# Editing a minibinder against a Bacteroidota prevent-host-death protein

Target, the prevent-host-death protein from Bacteroidota: MNILEVTSREFRENQKAYFEIVDQGDRVIIKRGKKHSYLLMPIEPKEYKISEGMELKINDAIKEAAEGKTINVKTKERLDELLKSL

Starting minibinder: STEAEKVLKRILKVIDEYGDDYEGAPEEYYDAVELLLNIFLKLKNVEDYREFAQFLAFRYKFKDEKDEEKLKELAKNIKSKKDLVEFLKQLFKV

Predicted starting complex, target first:
Amino acid sequence: MNILEVTSREFRENQKAYFEIVDQGDRVIIKRGKKHSYLLMPIEPKEYKISEGMELKINDAIKEAAEGKTINVKTKERLDELLKSL
Amino acid sequence: STEAEKVLKRILKVIDEYGDDYEGAPEEYYDAVELLLNIFLKLKNVEDYREFAQFLAFRYKFKDEKDEEKLKELAKNIKSKKDLVEFLKQLFKV
């Protein structure tokens, strides 16, 4: 993993290249003056990772769907009813 | 993070592909909508709604960038059941 430090101007002038660099797993630090530094990175799975407890709830719902134990949503009226019941 | 994620990506692809005509969509679309709704019905609080909605919005690349941006914004701002419904309407395009 490489870490590249670039000025705000360099980033602005070469945005596509720096996006591609971070997509490949390297890091880009964008410096704005002496006091501000920003890390450019893709949103990684761990940042929007579901919790273990939620994963269990999702897996249970998937199992119920495979067993035919789900609500039916074949019409817009039925969908509207279900959305209201939330 | 592996098998559940694969299933969710597949159903989001179906919803993204067929969501323009809810009543004319194939049975596969209705099955995808039903599965997502059943997951949300198992969640019992706003924090869980927001967590799962953000997972859906940020982990799948939707065909229309404006739809994707709207979904991400709605998901981040879920603070009530009403906000969840707005997110779902955008997702299902209804």

Every structure and binding effect described here is a computational prediction, not a measurement.

## Helix 2 and its neighbours

The first variant combines p.Tyr30Asp, p.Leu35Phe and p.Phe92Val, whose original residues rest against target Lys74, Ile62 and Leu79, respectively. It scores far below the starting sequence, which remains the working design. No reliable complex emerges. Removing two aromatic rings or crowding position 35 could each be responsible.

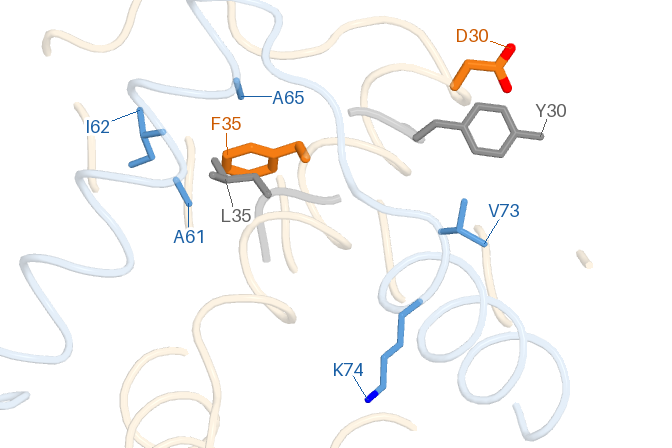
Binder edits p.Leu35Phe and p.Tyr30Asp with target Ile62 and Lys74; in close-ups, old side chains are gray, new ones orange and target residues blue. The close-ups each come from a single predicted structure, whose polar contacts are dashed; the text follows the consensus of the predictions, so the two can differ.

Next come p.Val33Ala, p.Leu35Ile and p.Leu41Ala. Binder Val33 grazes target Val73 and Leu79, Leu35 meets Ile62, and Leu41 covers Ile71 and Leu86. Predicted binding is weaker. Ile35 shifts to target Ala65 and Ala41 makes no lasting contact, so reduced hydrophobic coverage is a plausible cause.

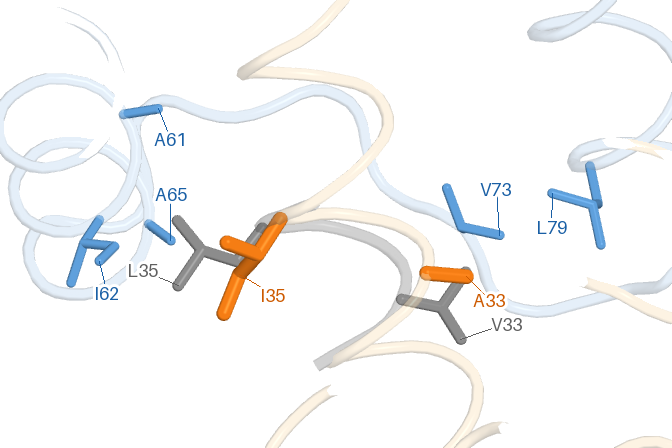
Edits p.Leu35Ile and p.Val33Ala near target Ile62, Ala65, Val73 and Leu79.

With p.Ser1Glu and p.Val33Gly, at positions making little or no target contact, comes p.Asp48Ser, where the aspartate touches target Met54 and forms a salt bridge with Lys57. The set is expected to hurt. Its pose is uncertain, but glycine may destabilize helix 2, and serine cannot keep the charge pair.

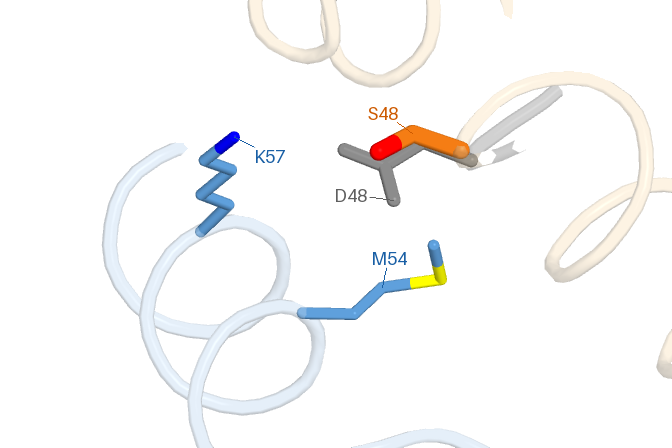
Edit p.Asp48Ser beside target Met54 and Lys57.

Another variant carries p.Lys42Tyr, p.Phe52Tyr and p.Phe55Trp. Binder Lys42 lies on target Ala61 and pairs with Asp60 and Glu64; Phe52 touches Met54 and Ile58, and Phe55 touches Ile50. It scores level with the working design, which stays. Tyr42 spreads from target Lys57 to Glu64, Tyr52 keeps only Ile58, and Trp55 adds Lys49. Broader packing may offset the lost salt bridges.

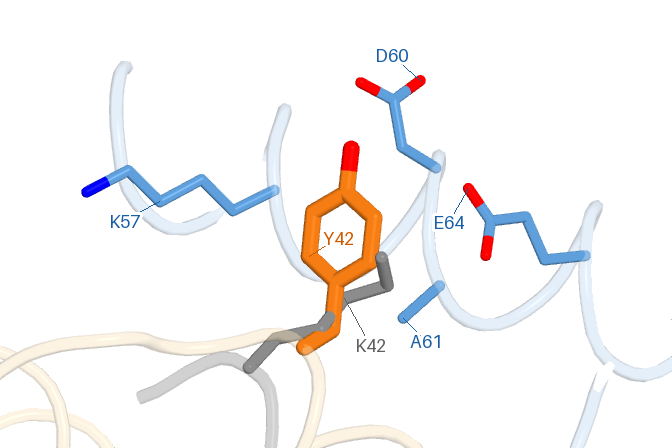
Edit p.Lys42Tyr with target Lys57, Asp60, Ala61 and Glu64.

The edits p.Leu8Tyr, p.Leu43Tyr and p.Arg59Asn replace leucines on target Ile58 and Met54 and an arginine brushing Pro45 and Tyr48. Predicted binding is essentially unchanged, and they are set aside. Asn59 hydrogen-bonds to the target Tyr48 backbone and Tyr43 meets Lys57, while Tyr8 only skims Ile50 and Ile58. Gains and losses seem to cancel.

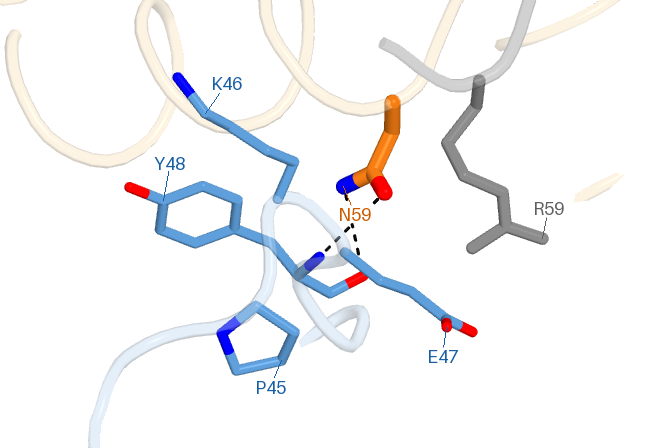
Edit p.Arg59Asn alongside target Pro45 through Tyr48.

In the variant with p.Val33Ile, p.Glu34Tyr and p.Glu51Gly, lightly engaged Val33 changes along with two well-connected glutamates. Binder Glu34 lies along target Ile71 to Val73, bonding to the Val73 backbone and pairing with Lys74; Glu51 hydrogen-bonds to Ser51 and touches Met54. It scores about the same and is not kept. Gly51 lets go, but Ile33 settles on target Val73 and Tyr34 on Thr70, Ile71 and Leu82, suggesting that packing can substitute for these polar links.

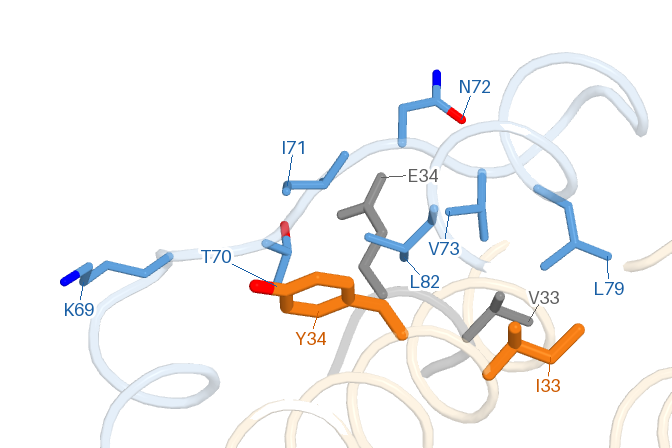
Edits p.Glu34Tyr and p.Val33Ile with target Thr70, Ile71, Val73 and Leu82.

The combination p.Asn38Gln, p.Asp48Lys and p.Phe55Tyr alters Asn38's contact with target Thr70 and Ile71, Asp48's with Met54 and Lys57, and Phe55's with Ile50. It is expected neither to help nor to hurt, so the working design stands. Gln38 reaches the target Lys69 backbone, Lys48 keeps Met54, and Tyr55 keeps Ile50. The Asp48 salt bridge appears dispensable in this company.

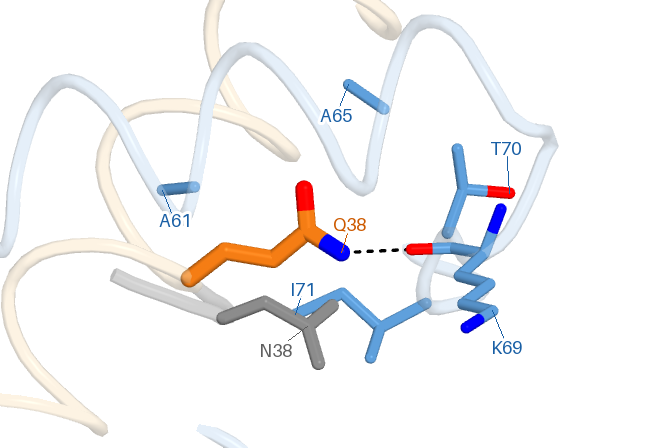
Edit p.Asn38Gln near target Lys69, Thr70 and Ile71.

## Helix 5 and the edges of the interface

The single edit p.Val85Thr replaces a binder residue resting on target Leu83. Predicted binding holds steady, and valine stays. The similarly shaped threonine hydrogen-bonds to the Leu83 backbone, perhaps repaying the loss of hydrophobic contact.

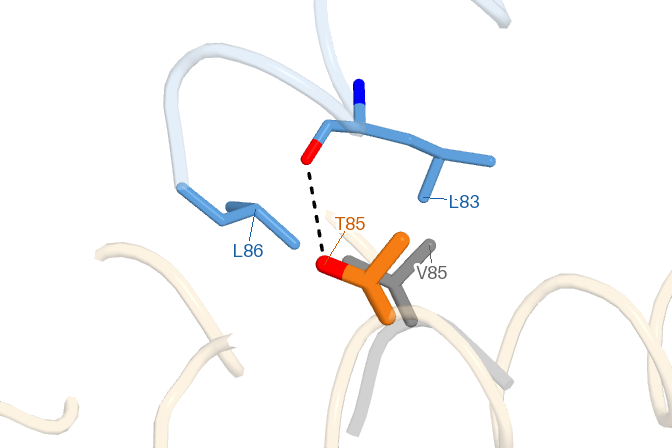
Edit p.Val85Thr with target Leu83 and Leu86.

Also tested alone, p.Tyr29Ala removes a ring with no persistent target contact. Predicted binding is stronger, and this becomes the working design. Ala29 does not engage the target either, although binder Ala4 now meets target Glu55 and Ile58, and Glu5 meets Ile50. The effect seems indirect, perhaps through alanine's preference for helices or a resettling of the fold.

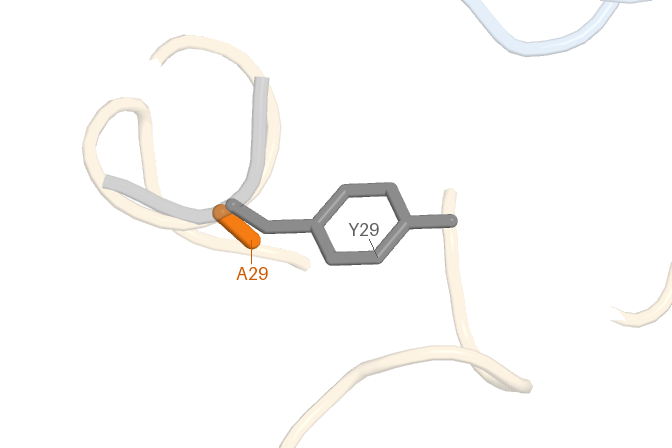
Edit p.Tyr29Ala, with the old binder overlaid on the new pose and no target residue near enough to draw.

The following variant holds p.Glu5Asp, p.Leu41Ile and p.Phe58Tyr. Binder Glu5 touches target Ile50 and bonds to its backbone, though near the like-charged Glu44; Leu41 contacts Ile71 and Phe58 contacts Tyr48. It scores below the working design. Ile41 and Tyr58 keep their partners, but Asp5 disengages and Ala4 loses its contacts. The shorter acid may loosen helix 1 from the target.

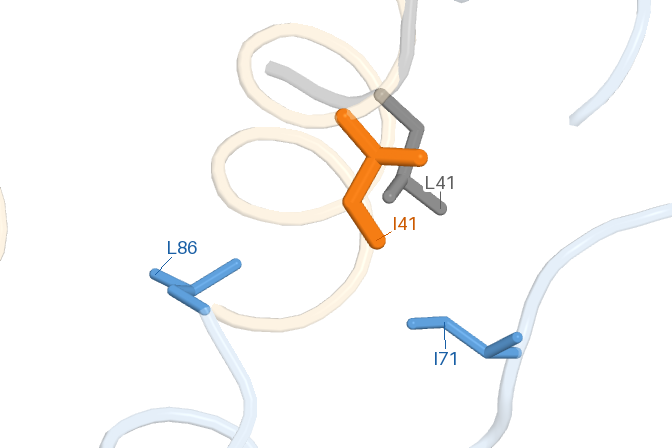
Edit p.Leu41Ile near target Ile71 and Leu86.

## The target's Glu64 to Leu79 stretch and Tyr48 loop

Together, p.Tyr30Trp, p.Asn38Lys and p.Lys76Glu change Tyr30, now along target Val73 to Thr75 and bonded to the Lys76 backbone; Asn38, on Thr70 and the Ile71 backbone; and the binder's own Lys76, bonded to target Tyr48. They are expected to help, and all are carried forward. Trp30 extends to target Leu79, while Lys38 pairs with Glu64 and bonds to the Lys69 backbone. Glu76 merely grazes Tyr48. The larger ring and new salt bridge are likely contributors, though neither is tested alone.

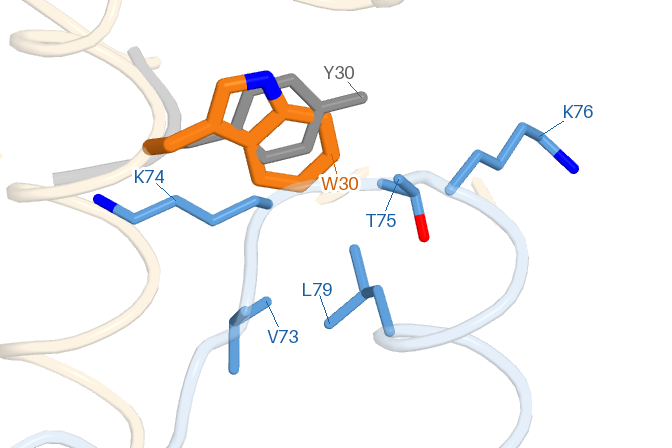
Edit p.Tyr30Trp with target Val73 through Lys76 and Leu79.

Then p.Glu51Leu, p.Phe55Leu and p.Phe92Lys replace the glutamate on target Ser51 and Met54 and the rings on Ile50 and Leu79. Predicted binding weakens. Leu55 still meets Ile50, but Leu51 and Lys92 hardly reach the target. Since glycine was tolerated at 51 in another combination, the lost aromatics are likelier causes, particularly with a charge now beside target Leu79 and Leu83.

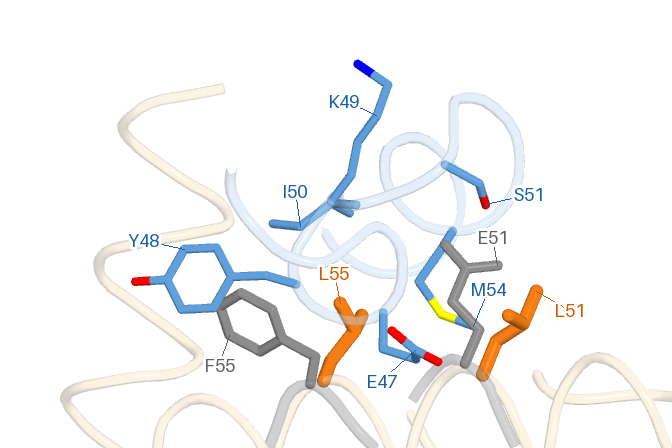
Edits p.Glu51Leu and p.Phe55Leu near target Ile50, Ser51 and Met54.

The set p.Tyr22Leu, p.Glu34Ala and p.Lys93Gly changes two residues currently free of steady target contact, plus Glu34, which now touches and hydrogen-bonds to target Thr70 and Ile71. It scores above the working design and replaces it. Ala34 keeps Ile71, Leu22 brushes Leu79, Gly93 brushes Lys76, and binder Lys38 gains Ala61. These contacts explain little; alanine may steady the helix and avoid the cost of burying a charge.

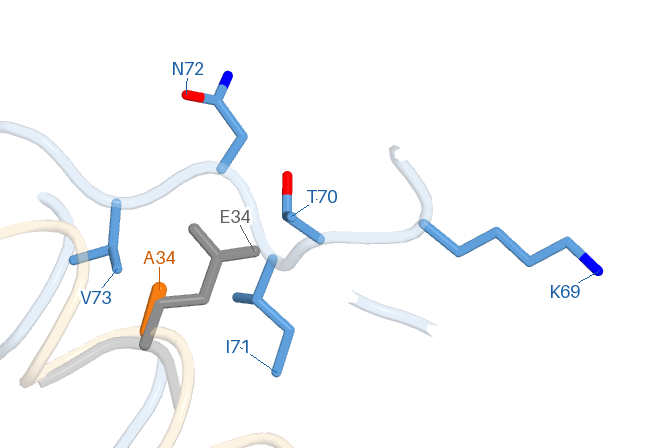
Edit p.Glu34Ala alongside target Lys69 through Val73.

## Contacts along helices 2, 3 and 5

By itself, p.Leu88Ala trims a binder side chain lying on target Leu83. It scores on a par with the working design, and leucine is retained. Ala88 scarcely touches Leu83, but binder Leu37 and Leu41 pick up hydrophobic contacts, which may compensate.

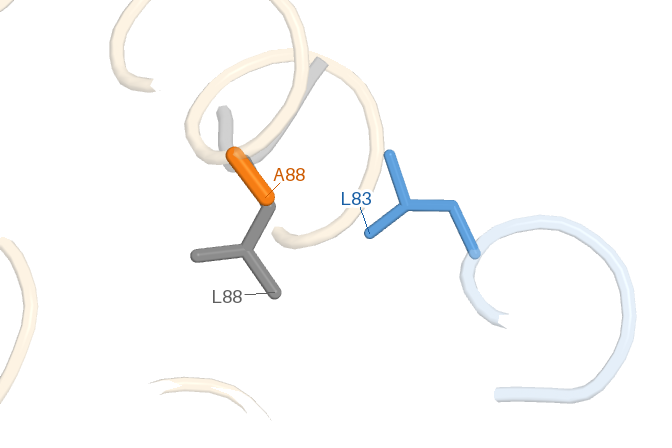
Edit p.Leu88Ala beside target Leu83.

The lone edit p.Ala34Thr enlarges the side chain facing target Ile71. It is expected to hurt. Thr34 still touches Ile71, but binder Glu27 loses its salt bridge to target Lys74, and Lys81 leaves Leu86. Tyrosine was tolerated here earlier, so threonine's branching next to the backbone, which suits helices poorly, is a likelier problem than size.

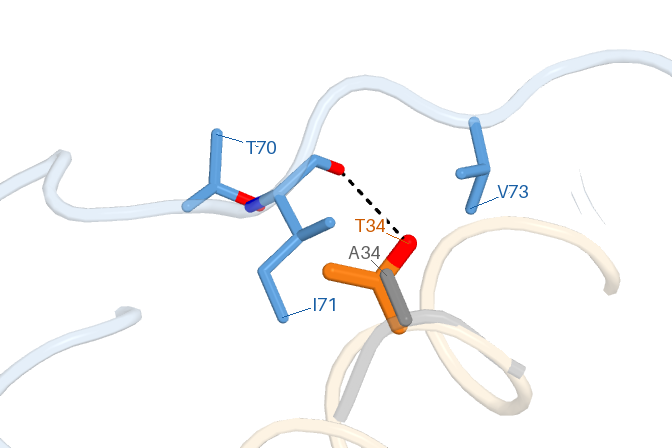
Edit p.Ala34Thr with target Thr70, Ile71 and Val73.

In p.Glu23Asp, p.Ala34Val and p.Phe52Asp, the outgoing Glu23 bonds to the target Lys76 backbone near Glu77, Ala34 faces Ile71, and Phe52 now only grazes Met54. Predicted binding is much weaker, with no dependable pose. Valine repeats threonine's branching, and Asp52 may put a charge into the binder's hydrophobic core.

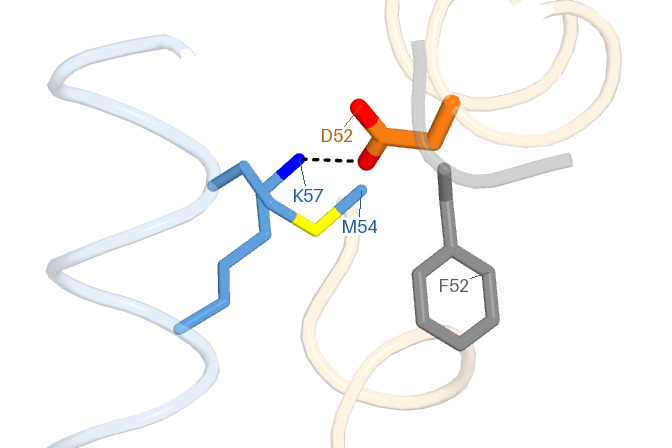
Edit p.Phe52Asp near target Met54 and Lys57.

The edits p.Trp30Tyr and p.Ala34Glu restore starting residues, and p.Phe58Asn joins them. Beforehand, binder Trp30 covers target Val73 to Thr75 and Leu79, Ala34 touches Ile71, and Phe58 touches Tyr48. The variant scores far below the working design. Glu34 gains backbone hydrogen bonds and a salt bridge to target Lys74, but Tyr30 misses Leu79 and Asn58 offers Tyr48 no ring. The added polar links apparently cannot make up for reduced packing.

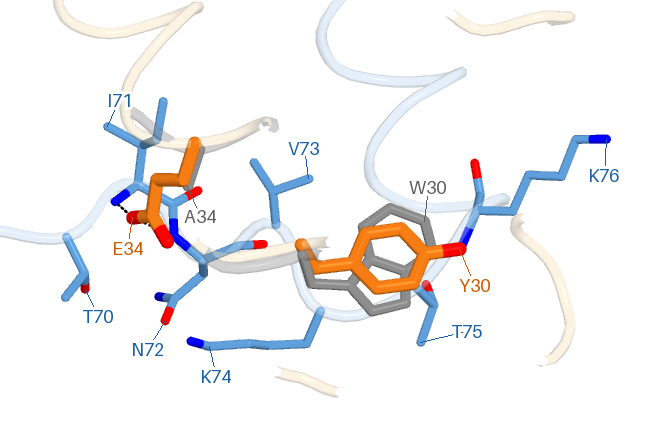
Edits p.Trp30Tyr and p.Ala34Glu with target Thr70 through Lys76, the old binder overlaid on the new pose.

A further variant joins p.Phe58Tyr, p.Lys81Arg and p.Val85Pro. Binder Phe58 sits on target Tyr48, Lys81 on Leu86, and Val85 on Leu83 and Leu86. The combination is expected to hurt badly. No trustworthy pose is available; proline, lacking a backbone hydrogen-bond donor, probably disrupts helix 5, though the other edits may contribute.

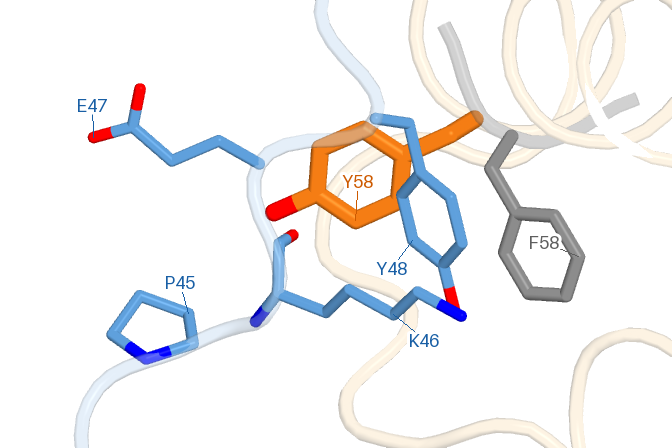
Edit p.Phe58Tyr with target Pro45 through Tyr48, the variant overlaid on the earlier design's pose.

On its own, p.Lys42Thr shortens a binder residue that spans target Lys57, Asp60 and Ala61 and pairs with Asp60 and Glu64. Predicted binding is weaker. Thr42 only brushes Lys57. Tyrosine was tolerated here in combination, so reach across this helix probably matters, not simply charge.

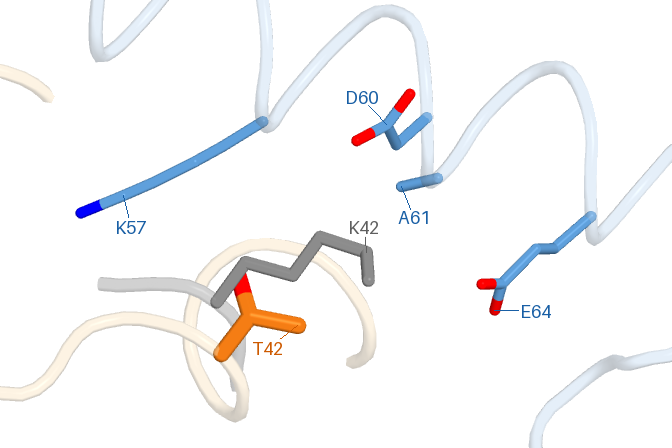
Edit p.Lys42Thr with target Lys57, Asp60, Ala61 and Glu64.

## The assembled interface

The best design carries p.Tyr22Leu, p.Tyr29Ala, p.Tyr30Trp, p.Glu34Ala, p.Asn38Lys, p.Lys76Glu and p.Lys93Gly. Its interface is modelled with confidence, and its predicted binding is far stronger than at the start.

Final sequence: STEAEKVLKRILKVIDEYGDDLEGAPEEAWDAVALLLKIFLKLKNVEDYREFAQFLAFRYKFKDEKDEEKLKELAENIKSKKDLVEFLKQLFGV

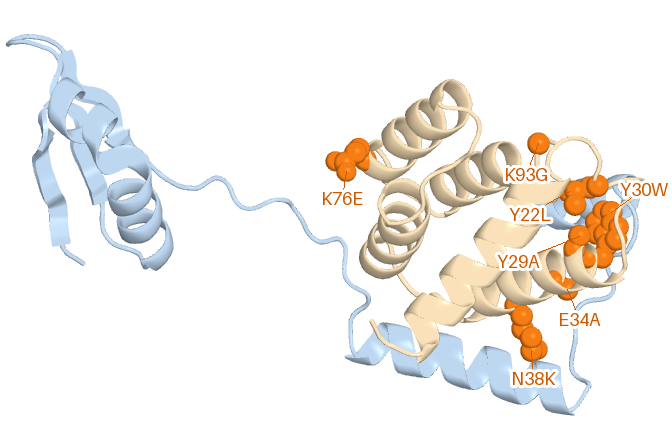
The whole final complex, with the target pale blue, the binder pale orange and side chains that differ from the start as orange spheres.

The predictions favor broad hydrophobic coverage of this target. Binder Trp30 covers target Val73 to Thr75 and Leu79, while Phe92, Val85 and Leu88 meet Leu79, Leu83 and Leu86. Binder Val7, Leu8, Leu35 and Ile39 cover target Ile58 and Ile62. Aromatics at binder positions 55 and 58 suit target Ile50 and Tyr48, with phenylalanine the best-supported choice at 58.

Long side chains are favored opposite target Asp60 and Glu64, here binder Lys38 and Lys42. Alanine suits binder position 29 and position 34, facing target Ile71. Extra hydrogen bonds alone do not ensure stronger predicted binding.

The clearest things to avoid are threonine at binder positions 34 and 42, each tested alone. Evidence from combined edits also argues against valine at 34, glycine at 33, proline at 85, shrinking Glu5 or Leu41, and replacing the aromatics at 30, 52, 58 or 92 with small or charged residues.